# Mutating a minibinder against a BLUF domain-containing protein

The target is a BLUF domain-containing protein from Pseudomonadota.

Target sequence: MTAAQRRISFQDRLEPARDAPALSLLEHLRHAARTSRCKTYVDLFGACAALSGNRQVAAQAASEVLMRCLHQALGRRPVLYRMEERATSFDEDWLMALARSLQTDDTASATFLLHSRVPRHARRNLAFLLQTVVNAQDQV

Starting binder sequence: MSKSVRELYGEDPEIANKIFKEKGLEEAIKYLVKTQDLGELRFIFNIFKSISEDESYSEEGREFAKRFVEVLKRELIKAYGKEKAKDFNF

The predicted pose of the binder on its target:
Amino acid sequence: MTAAQRRISFQDRLEPARDAPALSLLEHLRHAARTSRCKTYVDLFGACAALSGNRQVAAQAASEVLMRCLHQALGRRPVLYRMEERATSFDEDWLMALARSLQTDDTASATFLLHSRVPRHARRNLAFLLQTVVNAQDQV
Amino acid sequence: MSKSVRELYGEDPEIANKIFKEKGLEEAIKYLVKTQDLGELRFIFNIFKSISEDESYSEEGREFAKRFVEVLKRELIKAYGKEKAKDFNF
Repeated sequence: MTAAQRRISFQDRLEPARDAPALSLLEHLRHAARTSRCKTYVDLFGACAALSGNRQVAAQAASEVLMRCLHQALGRRPVLYRMEERATSFDEDWLMALARSLQTDDTASATFLLHSRVPRHARRNLAFLLQTVVNAQDQV
Repeated sequence: MSKSVRELYGEDPEIANKIFKEKGLEEAIKYLVKTQDLGELRFIFNIFKSISEDESYSEEGREFAKRFVEVLKRELIKAYGKEKAKDFNF
């Protein structure tokens, strides 16, 4: 029984409380930000705007466009840690808090989070894209 | 309690996307020009402009983005005149 067993158990649980597919939302977005090779579908507001027929394709495309929009809206790349990292950056915490506010339709939190970091002109499109990603990540 | 997040932020992009699917790009962009302010239109323009120049996108994706910026530029000139449309740094 031991500290070693407890450490192995905690560390082996890379995704301790996931209801979505095998990849959590945070890890999905970490991957999407690093992926620049699968930009094959573009439509109005990016592929996520087409949304539509294939949930998996739409989710991936929305995530890629979201990360591009986020880069432009912030004026810099958000700081995203590597896939195995247990700690989260400030940008990751902000993004996950915003995603949660969209999941729960918490308008006050969503407004506060958007206004804190997103210029007015980008808020509607960014919120739409993140909502699309959140909806695509819901469980079957 | 309050309006939903969709009602505050997501409704107009969602409607524009529906128009695109049903009526095509020109009608969708006319809706955007009517419902979004110049700052928002500049943001969208810059996104698609950047996609049109990004070699990691497929040729189809780049061509769509080029068409998007062409149509948006034309509709902005119609709506606001050449002087304001020049602010998009075409």

Every structure and outcome here is a model's prediction, untested by experiment.

## Step 1: E40Q

Where does the E40Q variant land relative to the running best, our starting design?

Prediction: Below it. In the binder's third helix, E40 rests against target H121 and forms a salt bridge with target R124. Glutamine has a similar size but no charge, so losing that bridge is a plausible cause, although the variant cannot be placed reliably on the target. We keep E40.

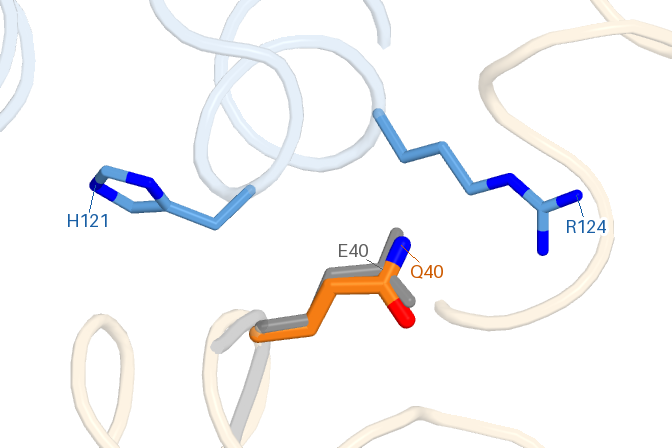
E40Q beside target H121 and R124, with the old side chain gray, the new one orange and target residues blue. Throughout, dashed lines are the polar contacts of just the one model drawn; a bond that most other predictions lack is treated as absent in the text.

## Step 2: I51L

Were the binder to carry I51L, how would it fare?

Prediction: Likely on par with the running best. Either side chain at this third-helix position lies against target R68, which suggests that the contact tolerates a shift in branching. Elsewhere, binder Y57 gains contact with target Y41, while binder N46 loses its backbone hydrogen bond to target Q72. I51 stays.

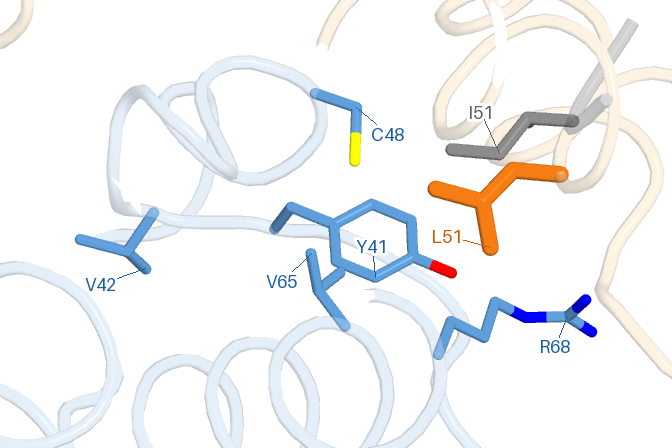
I51L with target Y41, V42, C48, V65 and R68.

## Step 3: L8P

True or false: would L8P boost the binder's affinity?

Prediction: False; modelled affinity goes down. L8, in the binder's first helix, leans on target T107, whereas proline only grazes target R124. Binder K3 and V5 also lose their backbone hydrogen bonds to target T107 and D105, respectively. Proline lacks the amide hydrogen a helix uses, so it may distort this stretch. We retain leucine.

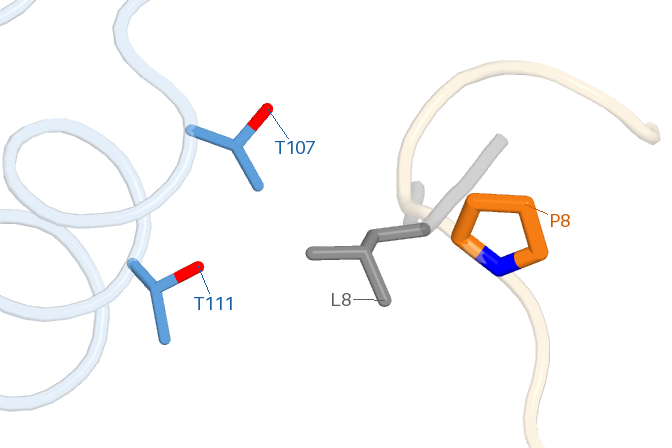
L8P near target T107 and T111.

## Step 4: L32F

Hypothetically, would L32F make binding worse or better?

Prediction: Neither. In the binder's second helix, L32 touches target F45. Phenylalanine keeps that contact and also reaches target L44, but the extra hydrophobic surface brings no clear computed benefit. Leucine appears sufficient, and it stays.

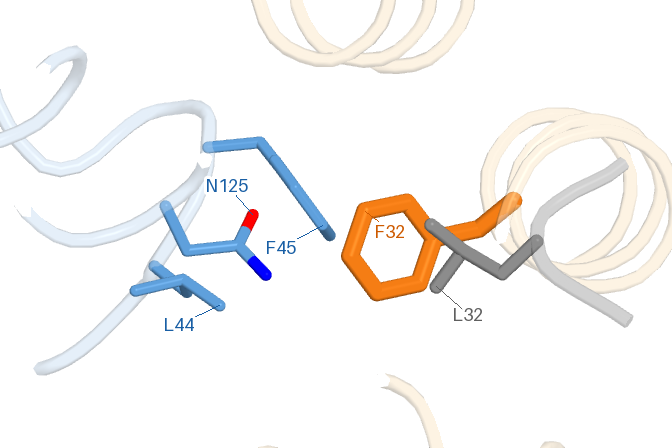
L32F with target L44, F45 and N125.

## Step 5: F48Y

Is the F48Y variant worth synthesizing if our goal is tighter binding?

Prediction: Yes, it likely binds better. F48, in the binder's third helix, sits against the target's loop residues D43 and L44. Tyrosine only brushes them, and binder Y9 loses a hydrogen bond to target H115, so these contacts do not explain the gain. The added hydroxyl may suit a loop with exposed polar groups. F48Y joins the running best.

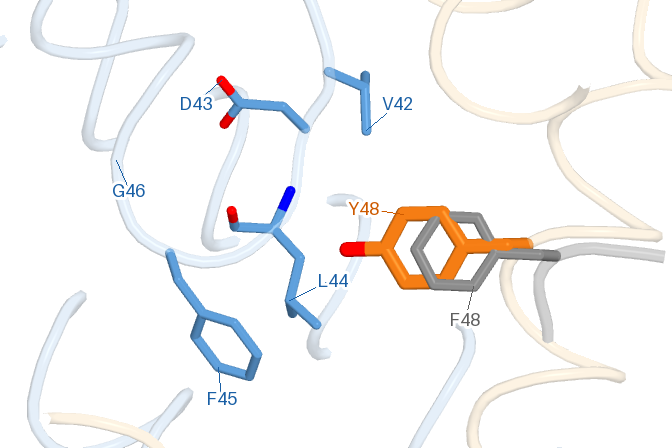
F48Y beside the target loop from V42 to G46.

## Step 6: Y9N

Where does Y9N land relative to the running best?

Prediction: Below it. From the binder's first helix, Y9 hydrogen-bonds to target T111 and nestles among target L114, R123, R124 and A127. Asparagine makes hydrogen bonds with target R124 but gives up the other partners. It is probably too short and polar to replace the ring across this patch. We keep Y9.

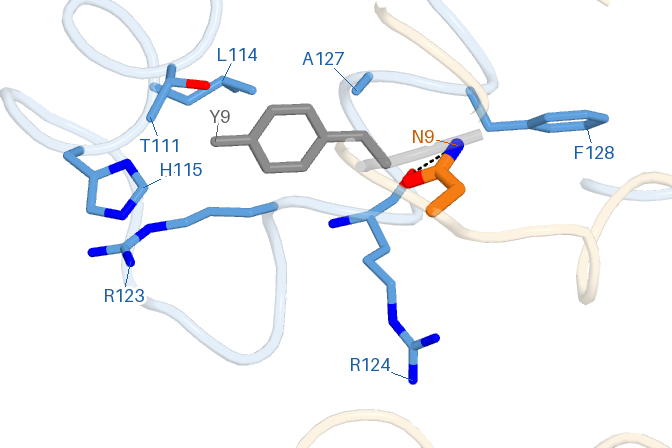
Y9N among target T111, L114, R123, R124 and A127.

## Step 7: E40Y and F43M

Were the binder to carry both E40Y and F43M, how would it fare?

Prediction: Likely far worse than the running best. Both sit in the binder's third helix, where E40 pairs with target R124 and F43 fits against target C69, Q72, A73 and A122. No trustworthy bound arrangement emerges for the variant. Removing a charge and that well-placed ring could each hurt, but their shares cannot be separated. Neither mutation is kept.

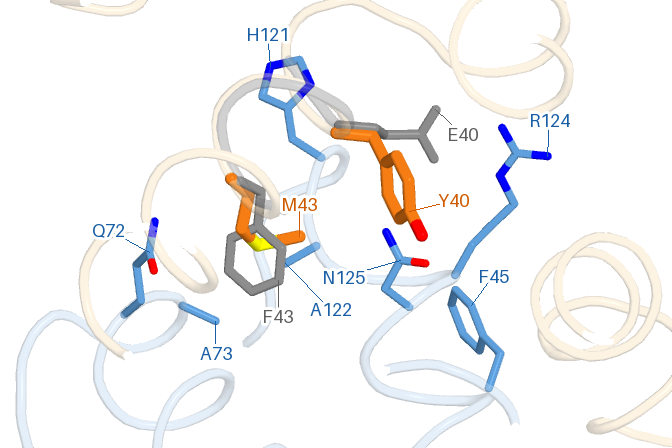
E40Y and F43M, laid onto the earlier design's pose, near target Q72, A73, H121, A122 and R124.

## Step 8: F43Y

True or false: would F43Y raise affinity for the target?

Prediction: False; expected affinity stays about level. Tyrosine occupies the same site as binder F43 and adds hydrogen bonds to target N125 and the backbone of target C69. Meanwhile, binder Q36 loses its bond to target N125, and binder T35 its backbone bond to target R124. The gains and losses may cancel. F43 remains.

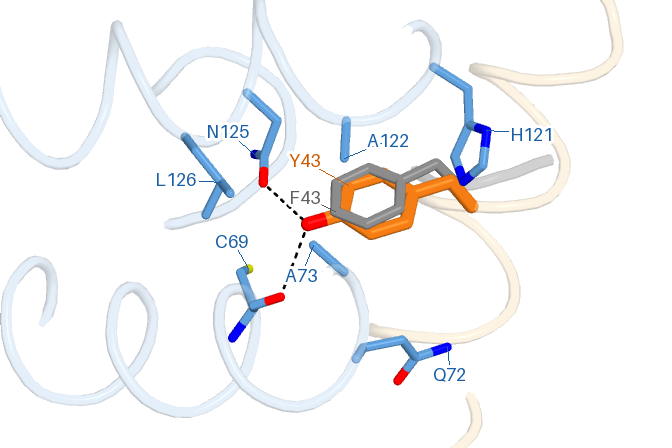
F43Y among target C69, Q72, A73, H121, A122 and N125.

## Step 9: D12W and F43S

Hypothetically, would D12W with F43S make binding worse or better?

Prediction: Far worse. D12, in the binder's first helix, forms a salt bridge with target R124 that bulky, neutral tryptophan cannot make. Serine removes the third-helix ring lodged against target C69, Q72, A73 and A122. Either loss could matter, and the variant's placement is too uncertain to describe new contacts. We discard both mutations.

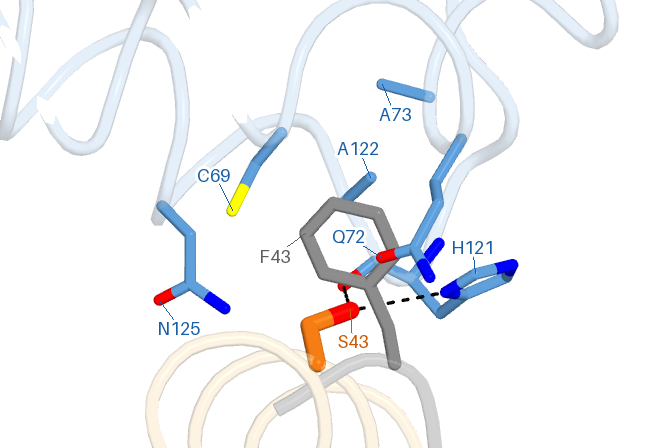
F43S with target C69, Q72, A73, H121, A122 and N125.

## Step 10: Y57A

Is Y57A worth synthesizing for tighter binding?

Prediction: Probably not; computed binding looks unchanged. Y57, in a binder loop, touches target V42 and hydrogen-bonds to target R68. Alanine merely skims target C38, while neighboring binder S56 picks up target R37. Despite its contacts, the ring seems dispensable. With no gain, the running best keeps Y57.

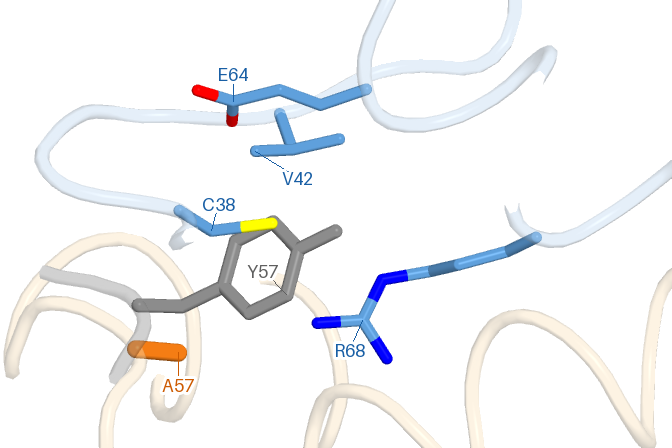
Y57A near target C38, V42, E64 and R68.

## Step 11: I51V and D54A

Where does a variant with I51V and D54A land relative to the running best?

Prediction: Far below it. Binder I51 contacts target V42 and R68, and binder D54, in the loop after the third helix, forms a salt bridge with that arginine. Valine scarcely reaches target V42, and alanine scarcely reaches target R68. Losing both packing and charge pairing around the arginine may explain the large drop. Neither mutation carries forward.

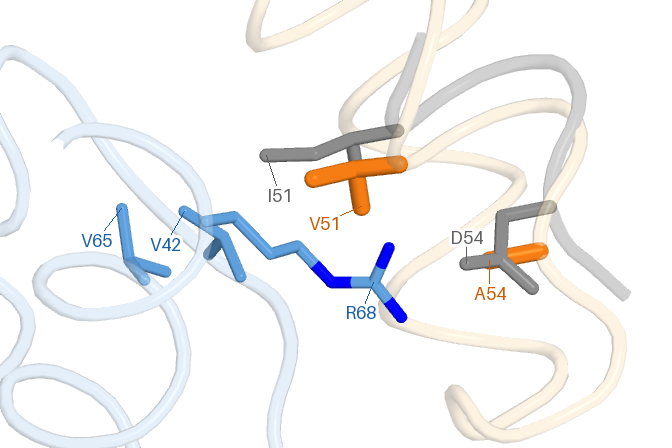
I51V and D54A with target V42, V65 and R68.

## Step 12: S4H and Q36L

Were the binder to carry S4H and Q36L, how would it fare?

Prediction: Likely far worse. Near the binder's N-terminus, S4 hardly meets the target; histidine hydrogen-bonds to the backbone of target D105, but binder V5 loses its hold on target L102 and D105. In the loop after the second helix, Q36L trades a hydrogen bond to target N125 for packing against target F45 and R124. Either mutation could be responsible, and both are dropped.

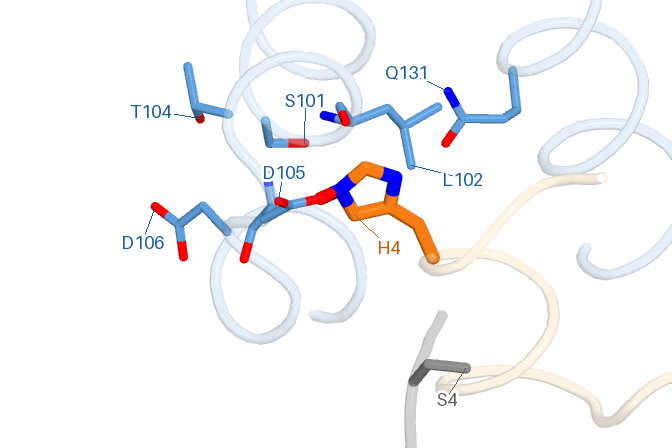
S4H, with the old binder laid onto the new pose, near target L102, D105 and D106.

## Step 13: D54N

True or false: would D54N boost affinity?

Prediction: False; modelled affinity falls. Asparagine resembles aspartate in shape but is neutral. The binder loop's salt bridge to target R68 gives way to a glancing contact, and binder I51 also loses touch with that arginine. This single mutation suggests that the negative charge itself matters. We keep D54.

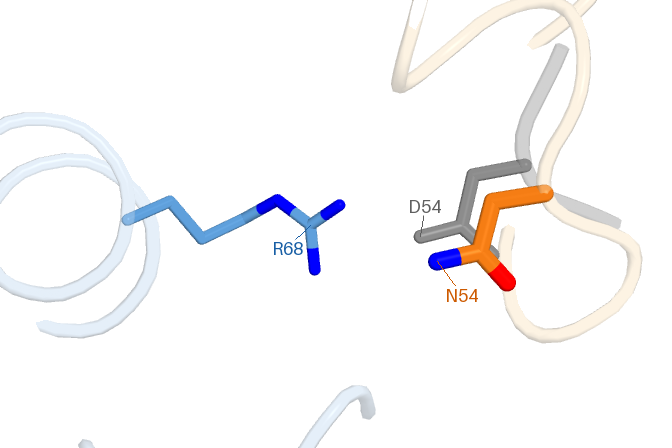
D54N beside target R68.

## Step 14: Q36Y

Hypothetically, would Q36Y make binding worse or better?

Prediction: Better. This binder loop residue gives up its hydrogen bond to target N125 and lays a ring against target F45 and R124. Leucine reaches the same partners in step 12, though S4H clouds that comparison. A flat aromatic face may particularly suit neighboring phenylalanine and arginine side chains. Q36Y joins F48Y in the running best.

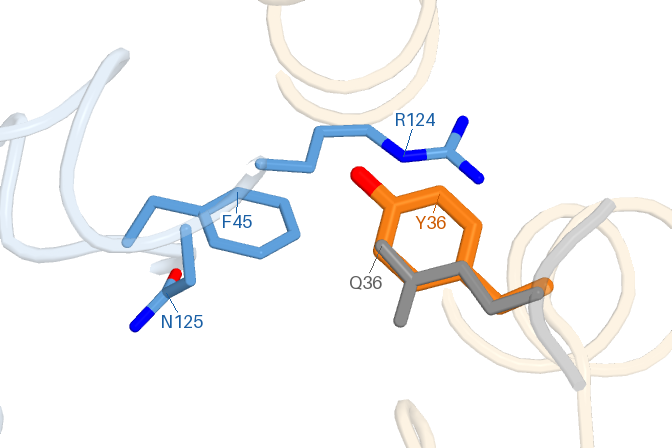
Q36Y with target F45, R124 and N125.

## Step 15: D54Y and S56A

Is a variant with D54Y and S56A worth synthesizing for tighter binding?

Prediction: No, it probably binds worse. Tyrosine at binder position 54 rests on target R68 but cannot form the salt bridge. In the same loop, serine and alanine at position 56 both make only faint contact around target K39. Lost charge is the likelier cause, given D54N, but this pair does not isolate it. Neither mutation is kept.

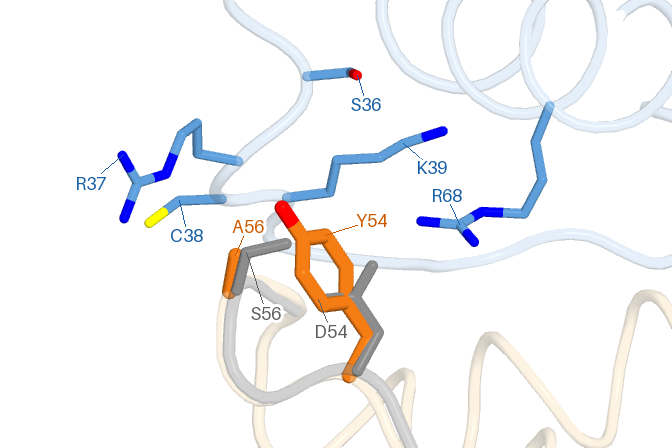
D54Y and S56A near target R37, C38, K39 and R68.

## Step 16: F20Y and I44M

Where does the combination of F20Y and I44M land relative to the running best?

Prediction: Above it. In the binder's first helix, Y20 keeps phenylalanine's contacts with target D43 and L44 and adds target C48, which binder N17 now touches too. In the third helix, M44 keeps isoleucine's contact with target F45 and extends to target N125. Longer reach may improve the fit, though neither mutation can take sole credit. Both carry forward.

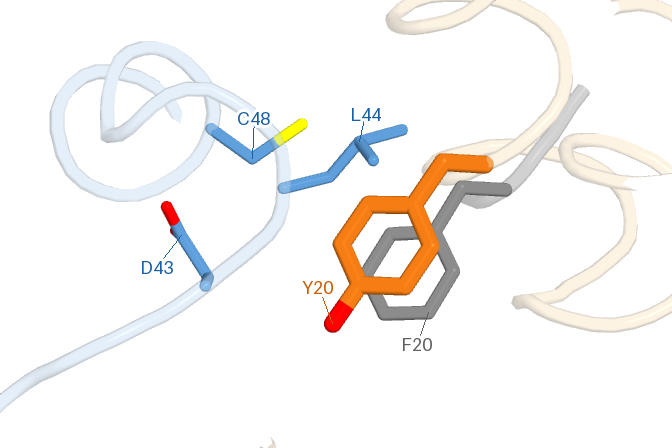
F20Y with target D43, L44 and C48.

## Step 17: Y9H and N17W

Were the binder to carry Y9H and N17W in its first helix, how would it fare?

Prediction: Likely far worse. Histidine loses tyrosine's hydrogen bond to target T111 and its contacts with target L114 and R123, settling against target R124, A127 and F128. Tryptophan retains asparagine's contact with target C48, bonds to that residue's backbone and reaches target A49. The losses echo Y9N, but tryptophan's bulk may also contribute. We keep Y9 and N17.

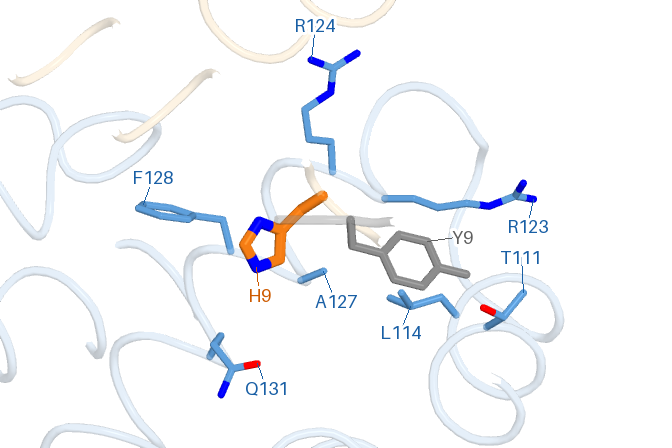
Y9H among target T111, L114, R123, R124, A127 and F128.

## Step 18: P13F

True or false: would P13F strengthen binding?

Prediction: False; expected affinity goes down. P13, in the binder's first helix, tucks against target F45, R124 and F128. Phenylalanine keeps the aromatic partners but loses the arginine, and binder N17 parts from target C48. Compact proline may simply fit this space better, and it stays.

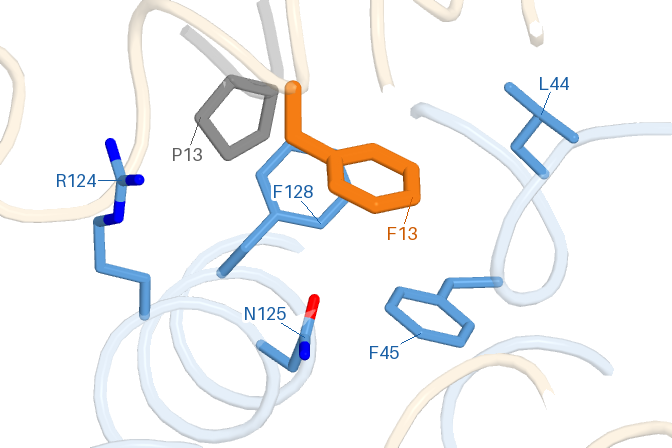
P13F near target F45, R124 and F128.

## The resulting design

The overall best is the design from step 16, carrying F20Y, Q36Y, I44M and F48Y. It is predicted to bind far better than the start, with a confidently modelled interface. In this model, binder Y48 hydrogen-bonds to the backbone of target D43 and F45, and binder Y36 to target N125. These bonds may help, although they are not seen when those mutations first appear.

Final binder sequence: MSKSVRELYGEDPEIANKIYKEKGLEEAIKYLVKTYDLGELRFMFNIYKSISEDESYSEEGREFAKRFVEVLKRELIKAYGKEKAKDFNF

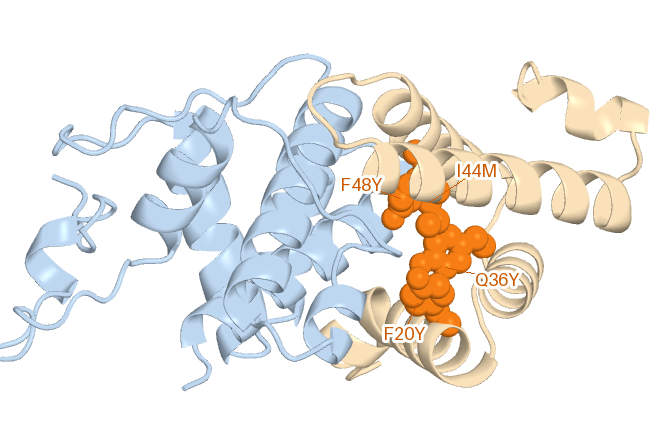
The final complex, with the target pale blue, the binder pale orange and side chains that differ from the start as orange spheres.

## What does this target want from a binder?

The predictions favor acidic side chains facing the target's arginines: binder E40 against R124 and binder D54 against R68, where even the matching amides fare worse. Binder D12 also pairs with target R124, though its role is never isolated.

They also favor aromatic rings at particular binder positions: tyrosine at 9 to reach target T111, phenylalanine or tyrosine at 43, and tyrosine at 36 and 48 near target F45. Binder Y20 and M44 are favored as a pair around the same target loop. Positions 32, 51 and 57 tolerate the single mutations tried, without clear gain.

The models argue against neutralizing those acids, shortening binder Y9, placing proline at position 8 or replacing compact P13 with a large ring. Removing the ring at 43 also looks risky, although that evidence comes only from paired mutations.